Mutating a nanobody against an Aspergillus CSD domain-containing protein

The target is a CSD domain-containing protein from Aspergillus.

Target sequence, possibly one domain of the protein: MSTATLPVLTKTPFSQSHTMSNRQYGTVKWYNDEQGFGFITSDFGGELILRHQSIADASSLKEGMKVSYEAIQGPILLMADQVQLEE

Starting nanobody, numbered sequentially along the chain: QWQLVESGGGLVQAGGSLRLSCTASGFTVSDYVTGWYRQTAGNEREWVAFIFPNGGTKYADSVKGRFTISRDNAKNTVYLQMNSLKPEDTAVYYCAAFDTYSTDSSWGQGTPVTVSS

Modelled complex:
């Protein structure tokens, strides 16, 4: 039994059925609160667009904060989704 | 509706300069985050520079100090002044604008830049 996907944990963000999650870690490179637009530097290299609507919590992200996210292909560049502040 | 037209690309020797232009129609560039990204031969896309409505700018580390983004609101045009060009700057350069409230964006057809050694 994989502990990564427990079906009875409906309130868990265990993104239902996403056992092959494209979950990555990175650092906020910069983020403009007024425009809801910024960038994340991936721990594996590369950069991803960060948008306000992709931040999972109502956190105010700032340069240098460590985050986790799912990488998705946007129309122009890679984008971060389900962005969560990490410790 | 939204249209962006890039121009100013070409062939230039290393150490040279080029100025790219991006003229918008259908929207006012000063209302949105606008800027440039580039795509190299390996299909890798990377951002280059952005200018915000308030005039603030951000640059990729690889171009900081060599490239300058600017905006002429009367012409609804964004420019990229590229100085001290290197062969690694060879790419197709695209202008883009980002809608504040959505993930949608607009981009042009691109203008190729080739920097020879």
């Amino acid at each position: 039994m994989s502990t990564a996907t427990l079906p009875v944990l409906t309130k868990t963000p265990f993104s239902q059925s996403h056992t092959m999650s494209n979950r990555q870690y990175g650092t906020v490179k910069w983020y403009n609160d007024e425009q809801g637009f910024g960038f994340i530097t991936s721990d594996f290299g590369g950069e991803l667009i960060l948008r306000h609507q992709s931040i999972a919590d109502a956190s105010s992200l700032k340069e240098g904060m460590k985050v986790s996210y799912e990488a998705i292909q946007g129309p122009i560049l890679l984008m971060a989704d389900q962005v969560q502040l990490e410790e | 509706q939204w249209q962006l037209v890039e121009s100013g690309g070409g062939l230039v020797q290393a150490g040279g300069s080029l100025r790219l232009s991006c003229t918008a129609s259908g929207f006012t560039v000063s209302d949105y985050v606008t800027g440039w990204y580039r795509q190299t031969a390996g299909n890798e896309r990377e951002w280059v520079a952005f200018i915000f409505p308030n005039g603030g700018t951000k640059y990729a580390d690889s171009v900081k100090g060599r490239f300058t983004i600017s905006r002429d609101n009367a012409k609804n045009t964004v420019y990229l002044q590229m100085n001290s060009l290197k062969p690694e700057d060879t790419a197709v350069y695209y202008c883009a604008a980002f809608d504040t409230y959505s993930t949608d964006s607009s981009w042009g057809q691109g203008t190729p830049v080739t920097v020879s050694s």

Every structure and outcome here reflects how a prediction model sees the interface, and none comes from an experiment.

The first mutant, F98G in the nanobody's CDR3, is predicted to destabilize the complex severely. Phe98 rests against the target's Phe37, Ile49 and Ile76, and with glycine there the nanobody cannot be placed reliably. Losing the side chain probably uncovers this hydrophobic patch and may loosen the loop. The starting design remains the current lead.

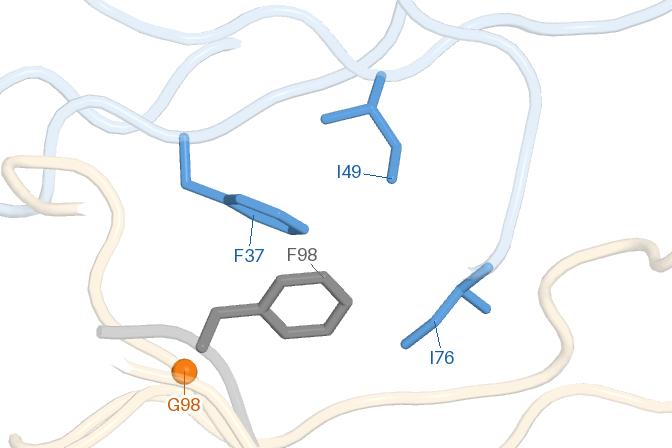
F98G laid onto the earlier pose, with the old side chain in gray, the new residue in orange and target Phe37, Ile49 and Ile76 in blue. Each close-up shows one of several predicted models, with close polar atoms joined by dashes; some don't hold up in repeat predictions, and the text doesn't count them.

Y101T, also in CDR3, is predicted to be tolerated, with no real change. Tyr101 has no consistent contact with the target, and threonine only grazes the target's Gln53, so the ring seems to contribute little. The mutation is not kept.

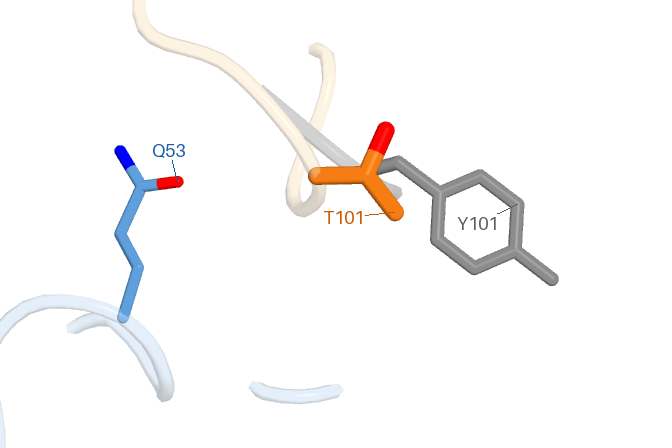
Y101T beside target Gln53.

Pairing P53Q with K58F in CDR2 is predicted to be damaging. In the current lead, Pro53 lies against target Gln35 and Lys58 against target Trp30. The mutant's pose is too uncertain to show new contacts, and neither mutation can be blamed separately.

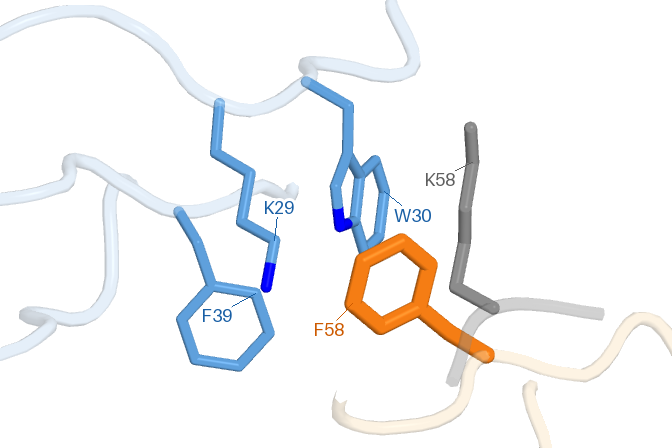
K58F with target Lys29, Trp30 and Phe39.

F52R, in CDR2, is predicted to destabilize the complex. Phe52 contacts the target's Trp30, Asn32 and Gln35, whereas the arginine mutant finds no dependable pose. A flexible, charged side chain is probably a poor substitute for a flat, nonpolar ring beside the tryptophan.

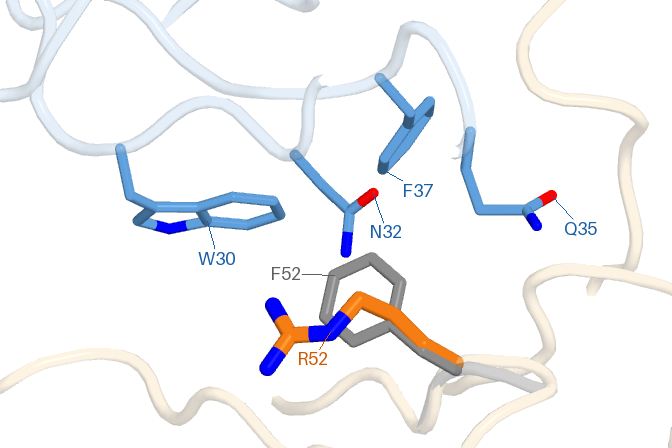
F52R laid onto the earlier pose, with target Trp30, Asn32, Gln35 and Phe37.

The CDR3 mutation T100V is predicted to be damaging. Thr100 only brushes target Gln35 and Arg51, yet valine leaves the nanobody's placement uncertain. Trading a hydroxyl for a methyl may suit these polar neighbors poorly, but such light contacts do not really explain the result.

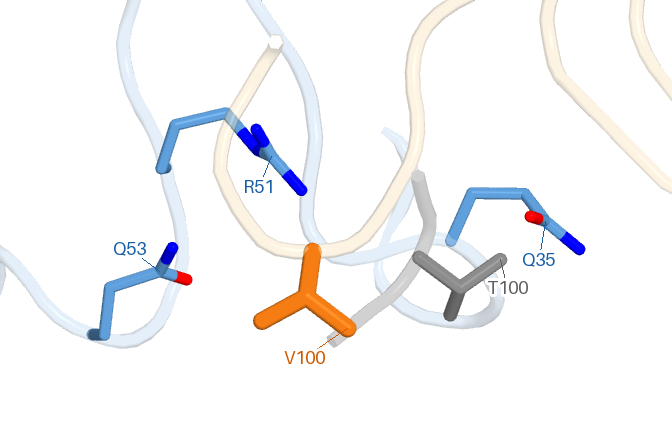
T100V laid onto the earlier pose, near target Gln35, Arg51 and Gln53.

Together, F50W and K58I in CDR2 are predicted to destabilize the complex. Phe50 sits on the target's Phe37 and Phe39, and Lys58 on its Trp30; no trustworthy arrangement emerges for the mutant. Tryptophan may be too bulky, or branched isoleucine may fail to lie along the target's ring as lysine can.

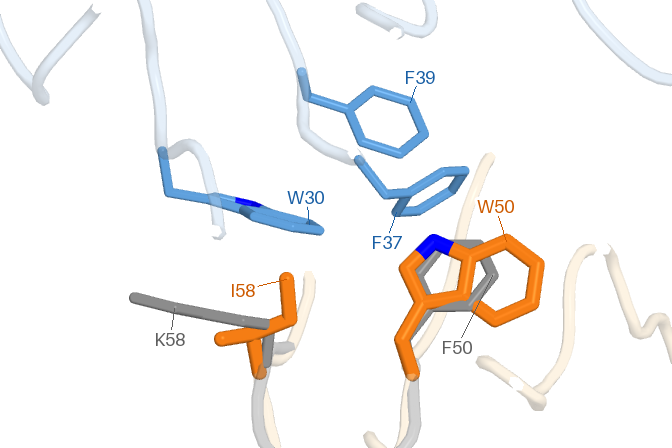
F50W and K58I laid onto the earlier pose, with target Trp30, Phe37 and Phe39.

With P53V, the predicted stability of the complex is essentially unchanged. Valine keeps proline's contact with target Gln35 and adds a backbone hydrogen bond to it, plausibly because replacing proline frees a backbone NH. The extra bond brings no clear benefit, and the current lead keeps Pro53.

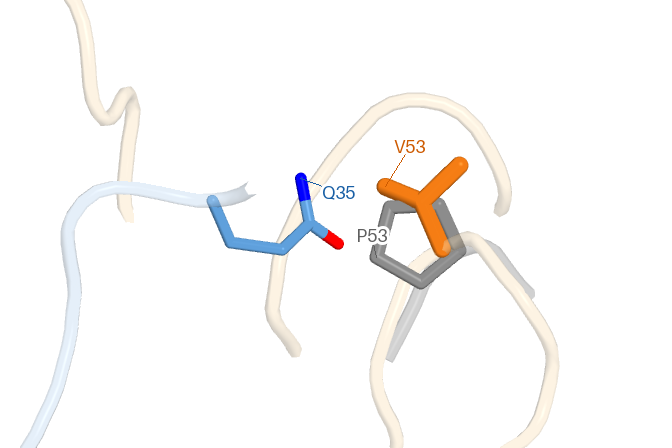
P53V beside target Gln35, with the old binder laid onto the new pose.

F52H is predicted to be damaging. Phenylalanine's contacts with target Trp30, Asn32 and Gln35 give way to a poorly defined pose. Histidine is aromatic but smaller and more polar, so this result and the arginine mutant both suggest a preference for a nonpolar side chain here.

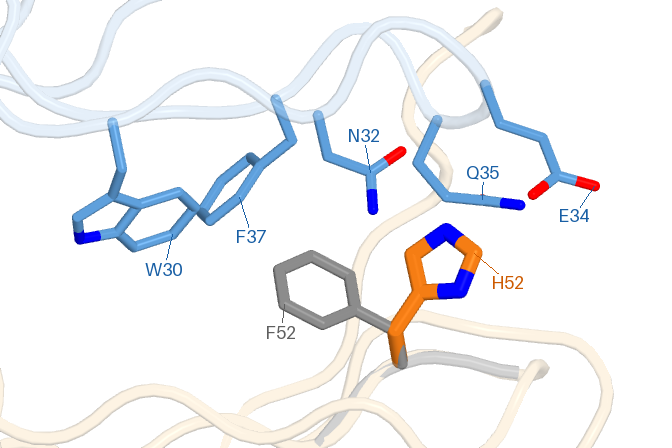
F52H laid onto the earlier pose, with target Trp30, Asn32, Glu34, Gln35 and Phe37.

A mutant combining D31I in CDR1 with T100L in CDR3 is predicted to destabilize the complex. Asp31 has no lasting target contact, Thr100 only skims target Gln35 and Arg51, and the replacements cannot be located with confidence. A hydrophobic residue at position 100 again accompanies a loss, although D31I could also contribute.

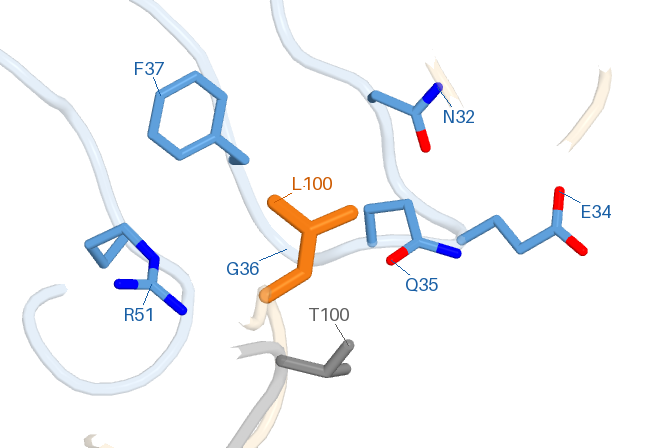
T100L laid onto the earlier pose, among target Asn32, Glu34, Gln35, Gly36, Phe37 and Arg51.

S102E in CDR3 is predicted to be neutral. Serine's backbone hydrogen bond to target Arg51 is replaced by glutamate touching and hydrogen bonding to target Gln53. Elsewhere, the nanobody's Asn54 gains a hydrogen bond to target Glu34, while its Trp47 stops packing against target Glu47. These exchanges appear to cancel, and Ser102 stays.

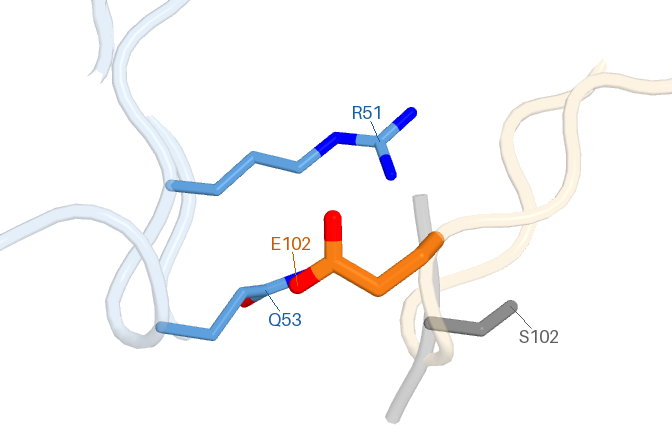
S102E with target Arg51 and Gln53.

Pairing Y32F in CDR1 with F98H in CDR3 is predicted to stabilize the complex. Position 32 makes no persistent target contact with either ring. His98 still meets target Phe37 but gives up Ile49 and Ile76. Elsewhere, the nanobody's Tyr37, Phe52 and Asn54 gain contacts with target Leu77, Phe37 and Gln35, respectively. Its Val33 and Pro53 lose their packing against target Gln35, as does its Trp47 against target Glu47.

Set beside the glycine result, this suggests that a ring reaching target Phe37 is enough at position 98. Neither mutation is tested alone, so the gain belongs to the pair, and both enter the current lead.

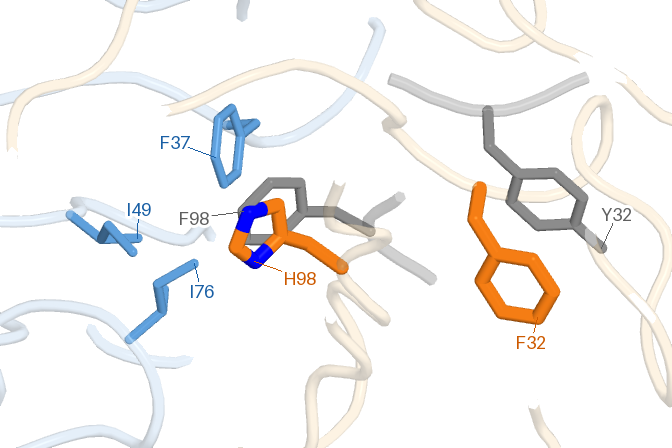
F98H and Y32F with target Phe37, Ile49 and Ile76.

On this background, K58L is predicted to be severely damaging. Lys58 lies against target Trp30, and the leucine mutant has no convincing pose. Lysine's long chain and positive charge may suit the electron-rich indole ring in a way that hydrophobic replacements cannot. That reading also fits the earlier double mutants carrying phenylalanine or isoleucine here.

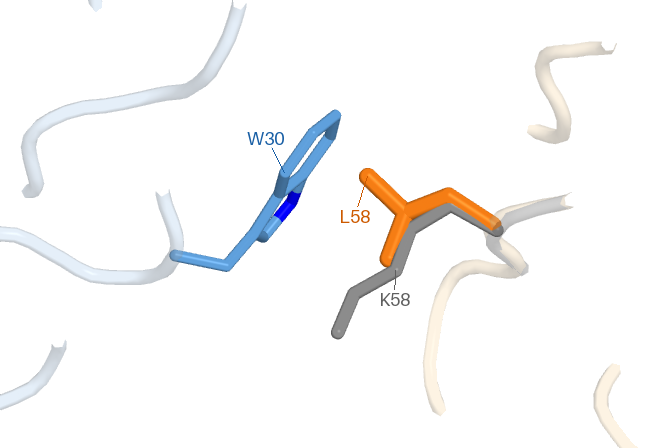
K58L laid onto the earlier pose, beside target Trp30.

T103P in CDR3 is predicted to be tolerated, without a gain. Threonine and proline both make only glancing contact with target Arg51 and Gln53, suggesting a peripheral position that can accept a stiffer backbone. The current lead retains Thr103.

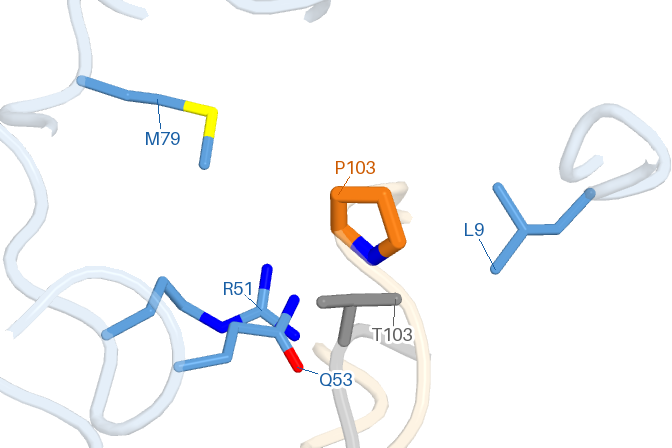
T103P with target Leu9, Arg51, Gln53 and Met79.

V33I in CDR1 and F50W in CDR2 are together predicted to destabilize the complex greatly. In the current lead, Val33 touches target Phe37, and Phe50 sits against target Trp30, Phe37 and Phe39. The mutant's placement is unreliable. Both mutations add bulk against the same aromatic surface, so crowding is plausible, though F50W is never tested alone.

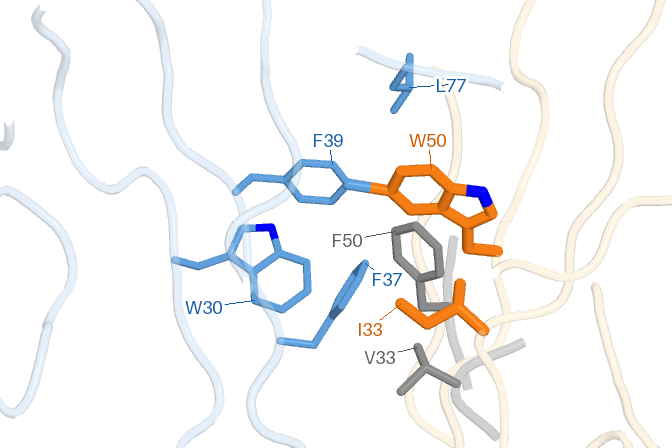
F50W and V33I with target Trp30, Phe37, Phe39 and Leu77.

P53S in CDR2 is predicted to be advantageous. Pro53 hardly reaches target Gln35 in the current lead, whereas serine hydrogen bonds to it through both backbone and side chain. The pose shifts: the nanobody's Val33 and Thr100 settle against target Gln35, and its Asp61 gains a salt bridge with target Lys29. Its Phe52 loses contact with target Gln35 and Phe37, and its Asn54 with Gln35.

Valine also made a backbone bond, without benefit, so serine's small size and hydroxyl may be the difference, although the two are tested on different backgrounds. P53S joins Y32F and F98H in the current lead.

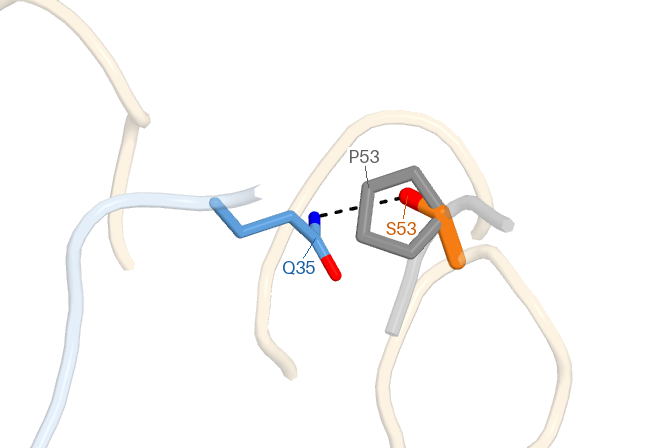
P53S beside target Gln35.

Combining V33N with S53D is predicted to be highly damaging. Val33 contacts target Gln35 and Phe37, and Ser53 hydrogen bonds to that same glutamine; the mutant yields no well-defined complex. Asparagine may be too polar beside the target's phenylalanine, or aspartate's charge may be costly to bury. Their effects cannot be separated.

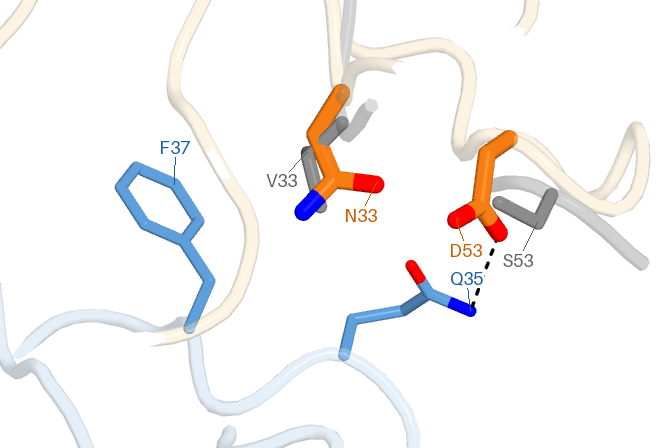
V33N and S53D with target Gln35 and Phe37.

F52R, now made in the updated lead, is predicted to destabilize the complex sharply. Phe52 contacts target Trp30 and Asn32, while arginine keeps only Asn32. The nanobody's Phe50 also loses target Phe37, although its Tyr37 gains target Phe39. This supports the inference that a nonpolar ring at position 52 helps seat the nanobody on the aromatic surface.

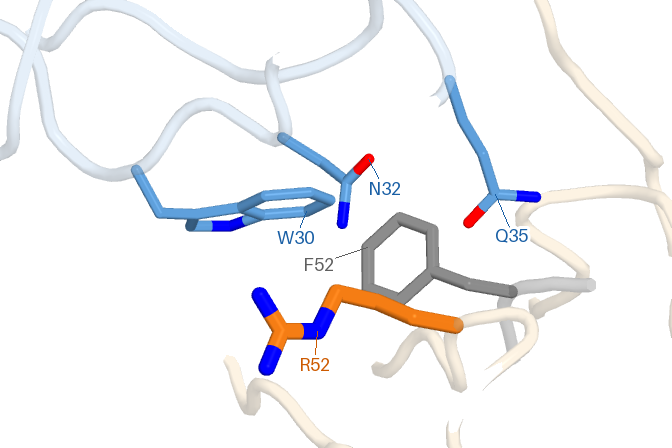
F52R with target Trp30, Asn32 and Gln35.

The best design carries Y32F, P53S and F98H. Its complex is predicted to be far more favorable than the starting one, with moderate confidence in the modelled interface.

Final nanobody: QWQLVESGGGLVQAGGSLRLSCTASGFTVSDFVTGWYRQTAGNEREWVAFIFSNGGTKYADSVKGRFTISRDNAKNTVYLQMNSLKPEDTAVYYCAAHDTYSTDSSWGQGTPVTVSS

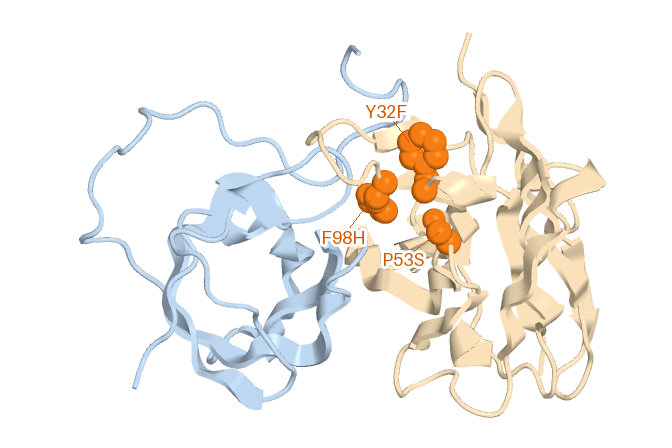
The whole final complex, with the target in pale blue, the nanobody in pale orange and the side chains changed by Y32F, P53S and F98H as orange spheres.

The predictions favor a binder that covers the target's aromatic strand residues Trp30, Phe37 and Phe39. The nanobody does this with rings at Trp47, Phe50, Phe52 and His98, a compact nonpolar Val33, and the long, positively charged Lys58. Its framework residues Tyr37, Arg45 and Trp107, which are not varied, hold the target loop around Ile76 and Leu77.

Polar contacts complete the modelled interface. A small hydrogen-bonding serine at nanobody position 53 suits target Gln35, Asp61 pairs with target Lys29, and the backbones of Asp99 and Ser102 bond to target Arg51. Nanobody positions 101 to 103 accept the substitutions tried, without gain.

In the nanobody, the predictions argue against glycine at 98, polar or charged replacements for Phe52, and hydrophobic replacements for Lys58 or Thr100. On the evidence of double mutants only, they also disfavor added bulk at 33 and 50, and asparagine at 33 together with aspartate at 53.